# Mutating a minibinder against a bacterial glycosyltransferase subfamily 4-like N-terminal domain-containing protein

Target sequence: MKKVVMIAGPWHPVPPIKGAAVETWIYEVCKRLIKYQAHVISIGSEFLPEREFKDGIFFYRINFGRLYKRIFQKFLGWDVYSYDDRILKILKKLDLIF

Starting minibinder: EEIKKAYFRFRFGGFELELRVYLKDDVHIIYVSLREDPEDFDPDDPDYREFIDDATDELEPIFALMDEESQ

Modelled complex:
């Protein structure tokens, strides 16, 4: 079974806790793509596990601590804590790059 | 080593998103970007649910086509 990896923006988790049209779209489409093994990379929250398998979907949720979020916002160009760097690390673990 | 890519836009009222789809090693990698966000959003709106079904139906043949071109 072939894989589909959907990468959400850094605003809300997938599925979203409240009222997010794009994150809802991702979740609902992934539930319907039954011919594919669906993987979703998104921002996380304190109320959701970092890794989850639910509704036929593998979830990969990225969390930043309060200190890291404050440092990242103050020091532009520091990519170690960026959302994009976390995405690449997940994709590398899935053997989707390199 | 070549990466196949495609762009798609899905629009529903004041809501629009863009997908950048890459095929690498038999995996479809999709970056989803919001272009327009509605102020009010009801996930149970039947018209929105139909939009979801239509988007799914549009994506599956395109994934299949990209898979064929990669062989």
């Amino acid at each position: 079974m072939k894989k589909v990896v959907m990468i959400a923006g850094p605003w809300h988790p997938v599925p979203p806790i409240k009222g997010a049209a794009v994150e809802t779209w991702i979740y609902e489409v992934c539930k319907r793509l039954i011919k594919y093994q669906a993987h979703v990379i998104s921002i996380g929250s304190e109320f959701l596990p970092e890794r989850e398998f639910k509704d036929g979907i593998f979830f990969y949720r990225i969390n930043f601590g309060r200190l890291y979020k404050r440092i990242f916002q103050k020091f532009l160009g520091w990519d170690v804590y960026s959302y994009d760097d976390r995405i690449l690390k997940i994709l590398k673990k899935l053997d989707l790059i390199f | 080593e070549e990466i196949k890519k495609a762009y798609f836009r899905f629009r529903f009222g004041g809501f629009e998103l863009e997908l950048r789809v890459y095929l690498k090693d038999d995996v479809h990698i999709i970056y989803v970007s919001l272009r327009e966000d509605p102020e009010d959003f009801d996930p149970d709106d039947p018209d929105y649910r139909e939009f979801i079904d239509d988007a799914t139906d549009e994506l599956e043949p395109i994934f299949a086509l990209m898979d064929e071109e990669s062989q």

All structures and outcomes below were predicted computationally, and none has been tested by experiment.

## 1. Mutant Y48L, E60K

The Y48L, E60K mutant was predicted to bind more weakly than the starting design, which remained the incumbent. On the binder's helix, Tyr48 had hydrogen-bonded to the target backbone at Ala21 and Trp25 and packed against Thr24. Leucine, shorter and without a hydroxyl, only grazed Thr24. Further along the helix, Glu60 had rested on target Leu33, whereas lysine merely brushed Tyr36. The lost hydrogen bonds were a plausible cause, but the two mutations were not separated.

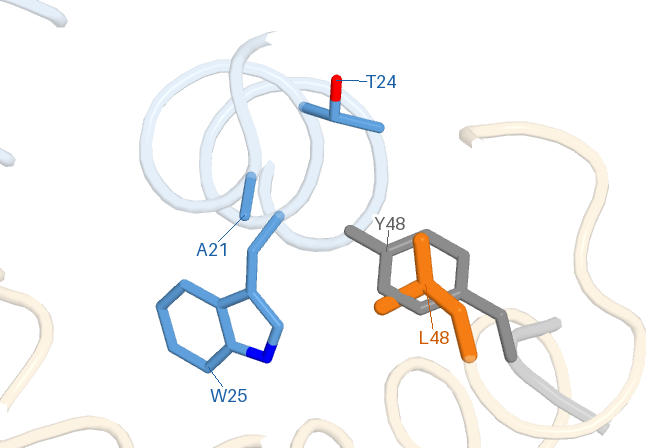
Y48L beside target Ala21, Thr24 and Trp25, with the old side chain in gray, the new one in orange and target residues in blue. Only one of the repeated predictions is pictured each time, with dashes for its possible hydrogen bonds; only those that persist from model to model count as bonds in the text.

## 2. Mutant V27D, F41W

For V27D with F41W, the prediction was reduced binding. In the binder's third strand, Asp27 kept valine's contacts with target Lys3 and Leu96 and added a hydrogen bond to the Lys3 backbone, but it put a charge beside a leucine. In a binder loop, Trp41 covered target Ala20, Ala21 and Thr24 as phenylalanine had, but lost Gly19. The binder's Thr56 and Phe63 also left target Leu33. Either mutation could have been responsible.

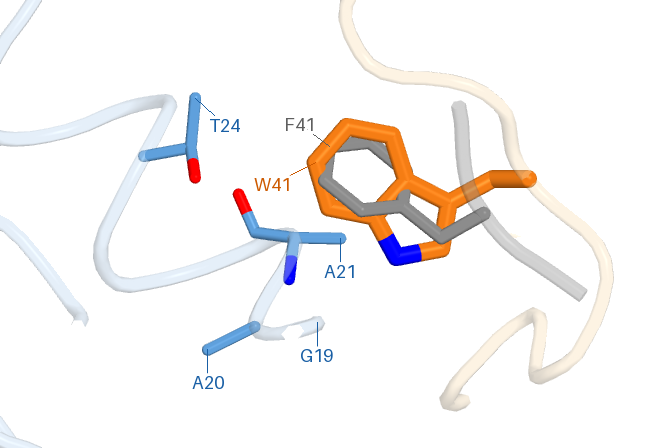
F41W beside target Gly19, Ala20, Ala21 and Thr24.

## 3. Mutant K24R

K24R behaved in the model as a poorer binder than the incumbent. Lys24, in the binder's second strand, had lain against target Leu96, and arginine lay against Phe98 instead. The charge was conserved, and this exchange of hydrophobic partners did not clearly explain the result.

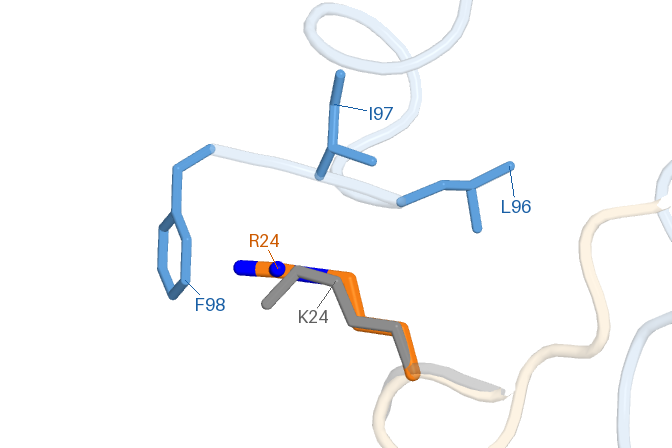
K24R beside target Leu96, Ile97 and Phe98.

## 4. Mutant L19F, F41L

Given L19F and F41L, the binder was expected to bind far worse. Phe19, in the second strand, packed against target Trp25 as leucine had. Leu41 retained only Ala21 of the target patch that phenylalanine had covered, and the binder's Tyr48 lost its contact with Thr24 and its hydrogen bond to Trp25. Weaker loop packing or crowding by the new ring at position 19 might have contributed, but neither was tested alone.

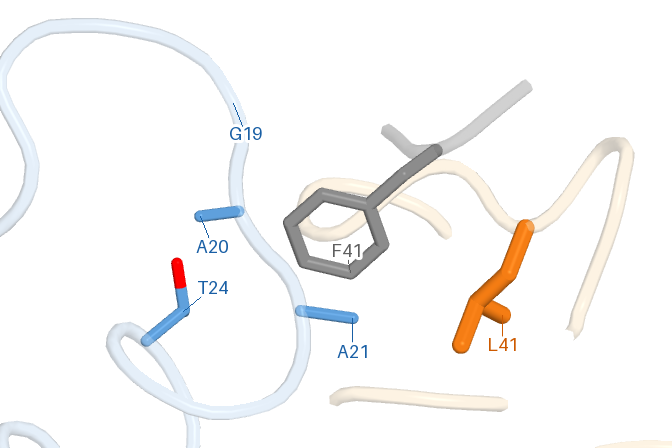
F41L beside target Gly19, Ala20, Ala21 and Thr24.

## 5. Mutant A55S

Set against the target, A55S showed a predicted gain in affinity and became the incumbent. Ala55, on the binder's helix, had packed against target Trp25. Serine kept that contact and added a hydrogen bond. Tryptophan is mostly hydrophobic but carries a ring NH, so a small hydroxyl-bearing neighbor can supply a polar partner with little added bulk. That probably explained the gain, although packing also changed nearby: the binder's Leu17 reached target Val22 and its Val32 reached Trp25, while its Ile52 left Val29.

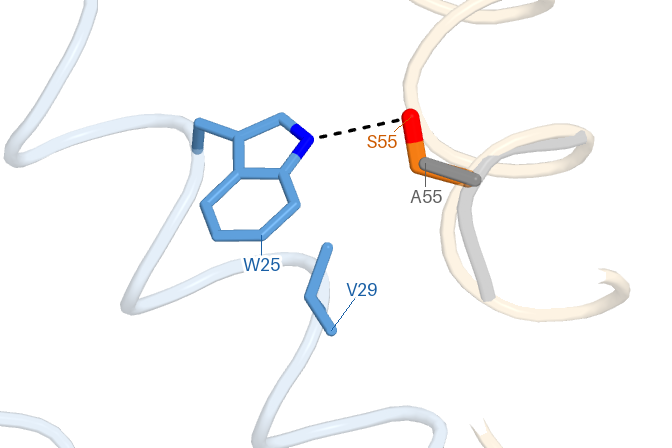
A55S beside target Trp25 and Val29.

## 6. Mutant D26G, F41V

Once D26G and F41V were made, the binder was predicted to grip more tightly than the incumbent, and both were carried forward. Loop position 26 only skimmed target Lys2 and Lys3, before and after, so any benefit of glycine may have come from backbone freedom. Val41 touched only target Ala21, while the binder's Pro43 took over Gly19 and Thr24 and its Tyr48 settled against Ala21.

Leu41 in mutant 4 had likewise touched only Ala21, and both mutants had lost the bond from Tyr48 to Trp25. Those losses therefore could not account for the opposite outcomes, which might have owed much to the accompanying mutations.

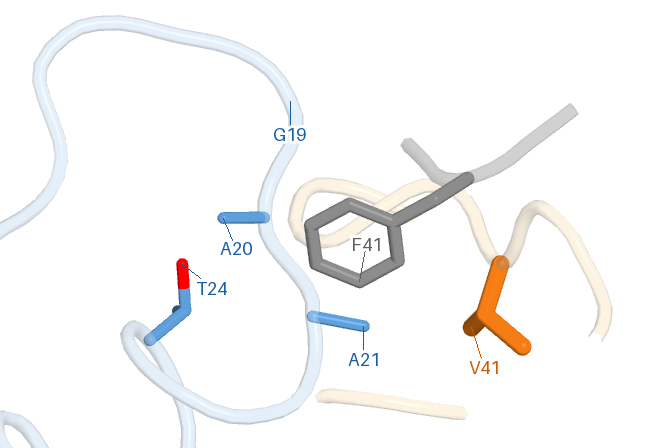
F41V beside target Gly19, Ala20, Ala21 and Thr24.

## 7. Mutant L17Y, G26Q, V27F

The L17Y, G26Q, V27F mutant was predicted to bind much more weakly than the incumbent. The binder's Gln26 formed a backbone hydrogen bond with target Lys3, and its Phe27 extended from Lys3 to Val5 and Leu96. In the second strand, however, Tyr17 kept target Trp25 but lost Val22, and the neighboring Phe15 came away from target Ala21 and Val22. Damage to this hydrophobic cluster may have outweighed the new contacts.

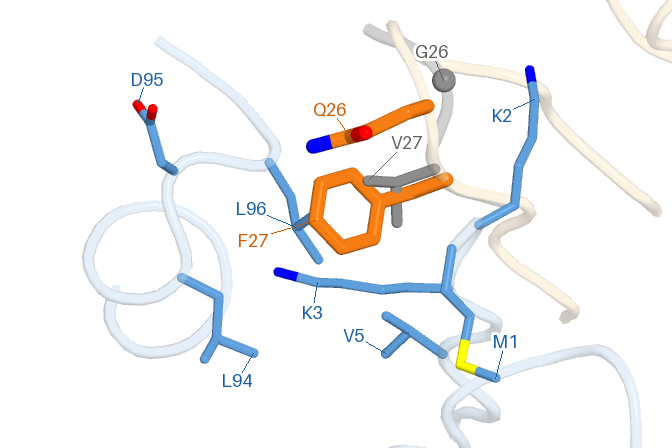
V27F and G26Q beside target Met1, Lys2, Lys3, Val5, Leu94, Asp95 and Leu96.

## 8. Mutant I30V, Y31W, E60S

For I30V, Y31W and E60S together, the prediction was essentially unchanged binding, and the incumbent stayed. The binder's third strand paired with a target strand, and Val30 preserved both the backbone hydrogen bonds to target Val5 and Ile7 and the packing on Met6. Trp31 kept target Ile7 and reached Ile87. Ser60 gave up glutamate's hydrogen bonds to the target backbone at Ile34 and Lys35 and most of its packing. Either these changes mattered little or they offset one another.

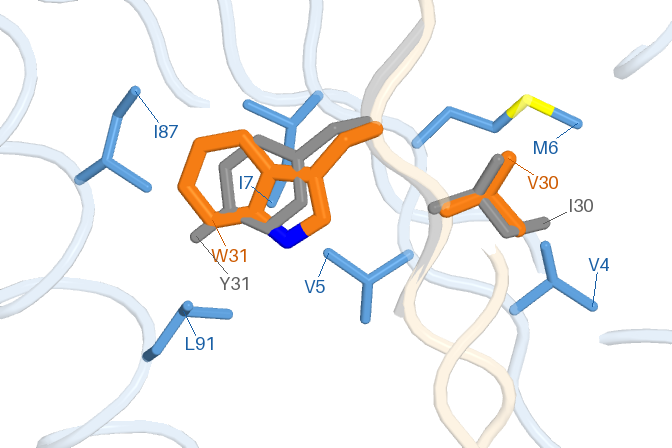
I30V and Y31W beside target Val4, Val5, Met6, Ile7, Ile87 and Leu91.

## 9. Mutant L17V, H28Q, Y31F

The combination of L17V, H28Q and Y31F behaved in the model as a severely compromised binder. In the third strand, Gln28 kept histidine's backbone bonds to target Lys3 and Val5 and its contact with Val4, while Phe31 still rested on Ile7. The shorter Val17 scarcely reached target Val22 or Trp25. Together with mutant 7, this suggested that leucine suited position 17 by spanning both residues, although neither mutant isolated that position.

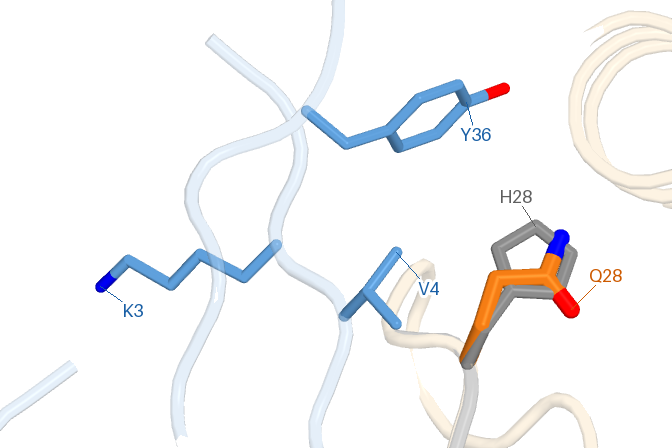
H28Q beside target Lys3, Val4 and Tyr36.

## 10. Mutant F15T, V32M, E60D

Given F15T, V32M and E60D, the binder was expected to bind far worse. The model could not place it reliably, so the new contacts were unknown. Phe15 had covered target Ala21 and Val22, Val32 had paired with Ile7 while packing against Trp25 and Ile26, and Glu60 had lain beside Leu33 and Tyr36. Removing an aromatic ring and replacing a strand-favoring valine with flexible methionine could each have disturbed the hydrophobic center of the interface.

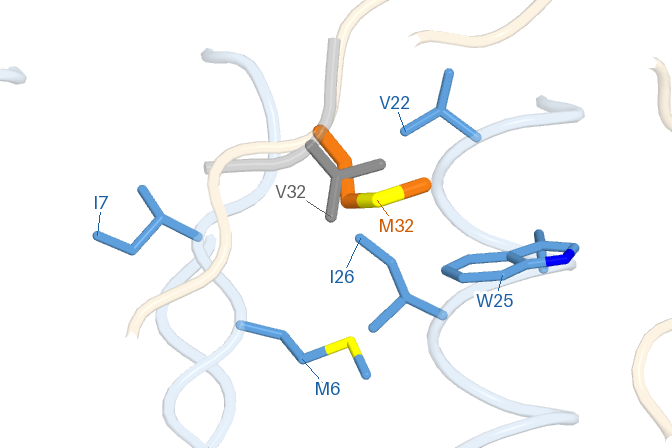
V32M beside target Met6, Ile7, Val22, Trp25 and Ile26.

## 11. Mutant T56D, A64F

Set against the target, T56D with A64F showed a large predicted loss in affinity. On the binder's helix, Thr56 had packed against target Arg32, and the Ala64 backbone had hydrogen-bonded to Tyr36. Neither replacement held a stable contact, even though aspartate might have paired with the arginine. The binder shifted, bringing its Phe12 onto target Thr24 and Trp25 and taking its Phe15 off Val22. The added charge or the added bulk may have unseated the helix.

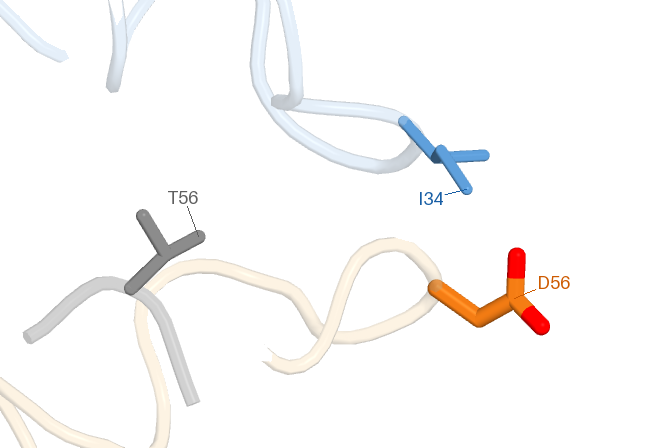
T56D beside target Ile34, with the earlier binder superimposed on the new pose.

## 12. Mutant I52K

Once I52K was made, the binder was predicted to grip far more loosely than the incumbent. Ile52, on the binder's helix, had packed against target Trp25, Glu28 and Arg32. Lysine made no lasting contact, and the binder shifted much as in mutant 11. The position evidently favored a hydrophobic side chain, even between charged target residues. A lysine there might also have been repelled by Arg32.

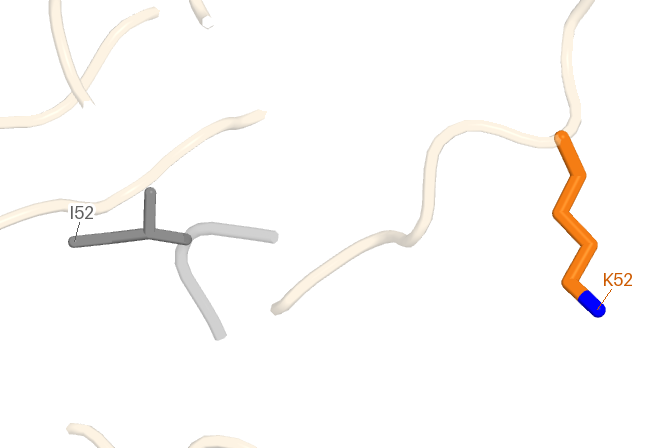
I52K, with the earlier binder superimposed on the new pose and no target residue near enough to be drawn.

## 13. Mutant L59F

The L59F mutant was predicted to bind much more weakly than the incumbent. On the binder's helix, Phe59 kept leucine's contact with target Trp25 and added Val29. Elsewhere, the binder's Phe15, Val41 and Pro43 lost target Val22, Ala21 and Gly19, respectively. The rigid ring probably fitted poorly between the helix and the target, improving local contact at the expense of distant packing.

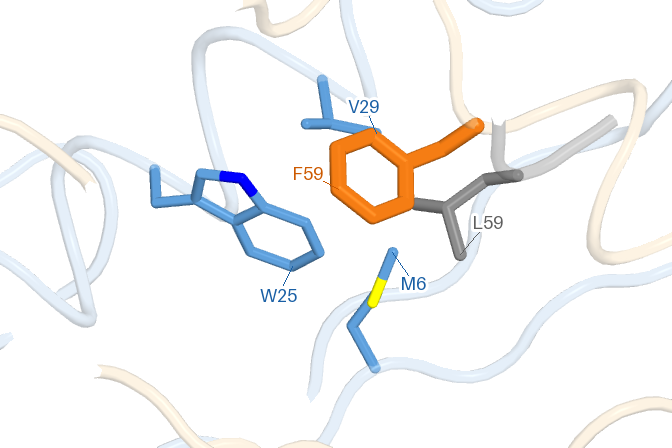
L59F beside target Met6, Trp25 and Val29.

## 14. Mutant D67Y

For D67Y, the prediction was sharply reduced binding. Asp67, late in the binder's helix, had formed a salt bridge with target Lys2 and a hydrogen bond with Tyr36. Tyrosine kept neither, the binder shifted, and its His28 lost a backbone bond to target Lys3. The carboxylate appeared to anchor this end of the interface in a way that a bulky, neutral ring could not.

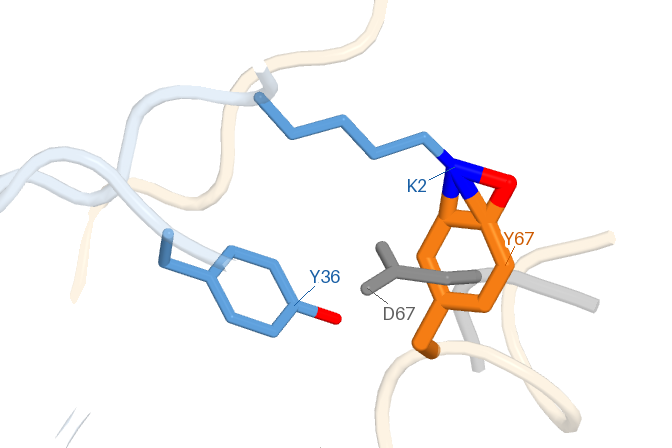
D67Y beside target Lys2 and Tyr36, with the earlier binder superimposed on the new pose.

## 15. Mutant H28F, P43V, F63L

The combination of H28F, P43V and F63L behaved in the model as an improved binder and became the incumbent. In the third strand, Phe28 kept the backbone bonds to target Lys3 and Val5 and packed against Tyr36 as well as Val4. On the helix, Leu63 kept Tyr36 but gave up Val4, perhaps making room for the new ring. In the loop, Val43 added target Ala21 to proline's contacts with Gly19 and Thr24. Better hydrophobic fit at both ends of the interface was a reasonable explanation, though no single mutation could be credited.

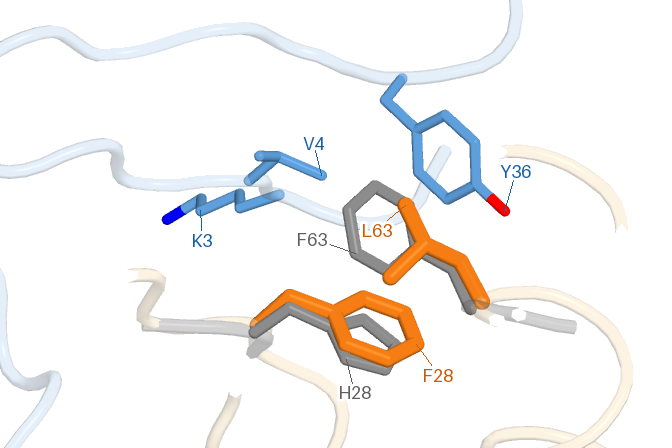
H28F and F63L beside target Lys3, Val4 and Tyr36.

## 16. Mutant I30V, V41Y, L63A

Given I30V, V41Y and L63A, the binder was expected to bind far worse. Val30 kept its backbone bonds and target Met6 but lost Val4. Tyr41 left target Ala21 and only grazed Gly19, and Ala63 hardly reached Tyr36. I30V had been tolerated in mutant 8, which pointed toward the other two mutations. However, Phe63 had then been present to cover target Val4, so the shorter valine might have cost more here.

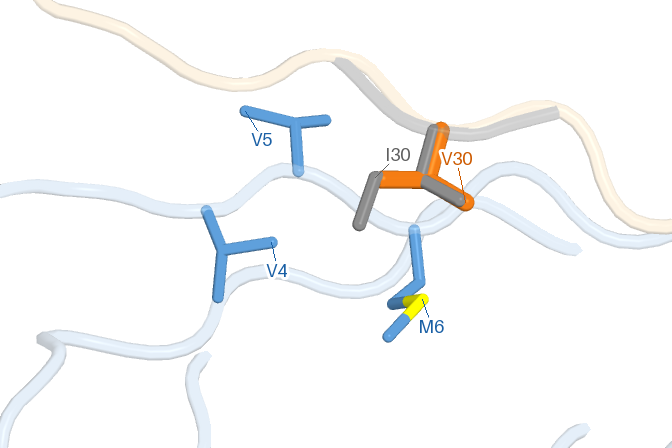
I30V beside target Val4, Val5 and Met6.

## 17. Mutant L19S, L63K, D67A

Set against the target, L19S with L63K and D67A showed a large predicted loss in affinity. The binder's Leu19 had packed against target Trp25, its Leu63 had rested on Tyr36, and its Asp67 had paired with Lys2. None of the replacements maintained contact, and the binder shifted. Polar residues were probably poor partners for the two aromatic rings, and the loss of the salt bridge echoed mutant 14.

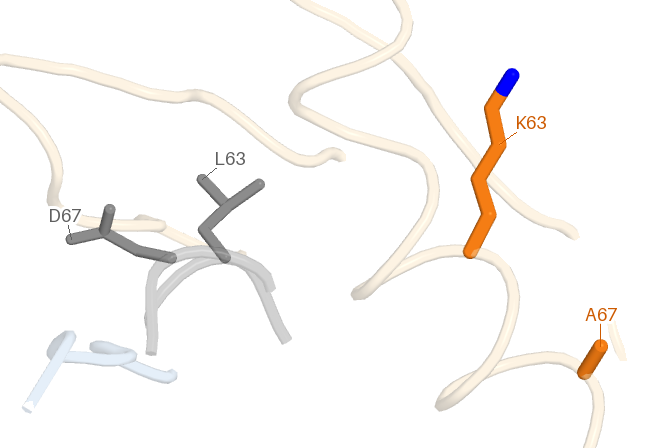
L63K and D67A, with the earlier binder superimposed on the new pose and no target residue near enough to be drawn.

## 18. Mutant I29L, F51M, L59H

Once I29L, F51M and L59H were made, the binder was predicted to grip far more loosely than the incumbent. In the third strand, Leu29 packed against target Val5, Ile7, Leu91 and Phe98, where isoleucine had made only glancing contact. On the helix, Met51 lost phenylalanine's hold on target Trp25, and His59 pressed against Val29. As with L59F, a ring at position 59 coincided with lost packing on target Gly19, Ala21 and Val22. That ring or the loss of Phe51 may have outweighed the added strand contacts.

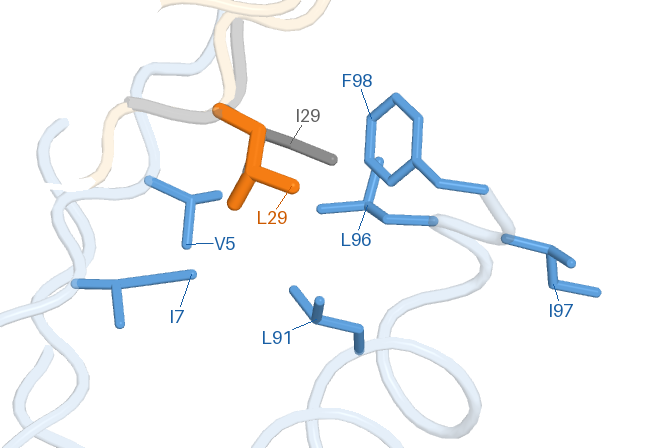
I29L beside target Val5, Ile7, Leu91, Leu96, Ile97 and Phe98.

## The final design and the target's preferences

The best design was mutant 15, which carried D26G, H28F, F41V, P43V, A55S and F63L. It was predicted to bind far better than the starting design, and its interface was modelled with confidence.

Final sequence: EEIKKAYFRFRFGGFELELRVYLKDGVFIIYVSLREDPEDVDVDDPDYREFIDDSTDELEPILALMDEESQ

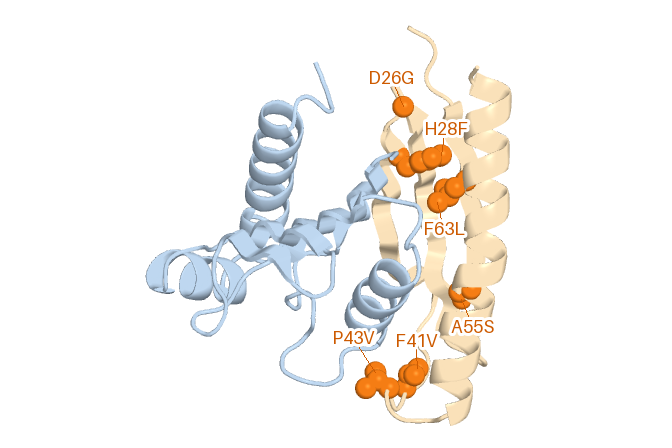
The final complex, with the target in pale blue, the binder in pale orange and side chains that differ from the start as orange spheres.

The predictions favored a binder strand paired with the target backbone at Lys3, Val5 and Ile7, with hydrophobic side chains at binder positions 28, 30 and 32. Beside that strand, they favored enclosing target Trp25 with the binder's Phe10, Leu17, Leu19, Val32 and Phe51, together with a small hydrogen-bonding serine at position 55. The target surface from Gly19 to Thr24 was best covered by the binder's Phe15, Leu17 and Tyr48 and by compact valines at 41 and 43.

Along the binder's helix, the clearest preferences were for hydrophobic Ile52, leucine at 59 and acidic Asp67 opposite target Lys2. The best design also placed Leu63 against target Tyr36 and kept salt bridges from Arg49 to target Glu28 and from Asp53 to target Arg32, although these two bridges were never tested by mutation.

Single mutations argued against lysine at binder position 52, phenylalanine at 59, tyrosine at 67 and, less strongly, arginine at 24. Combined mutations cautioned against changing Phe15, Leu17 or Leu19 and against a very small or charged residue at 63. New local contacts were a poor guide to predicted affinity whenever they came with the loss of packing on target Ala21 and Val22.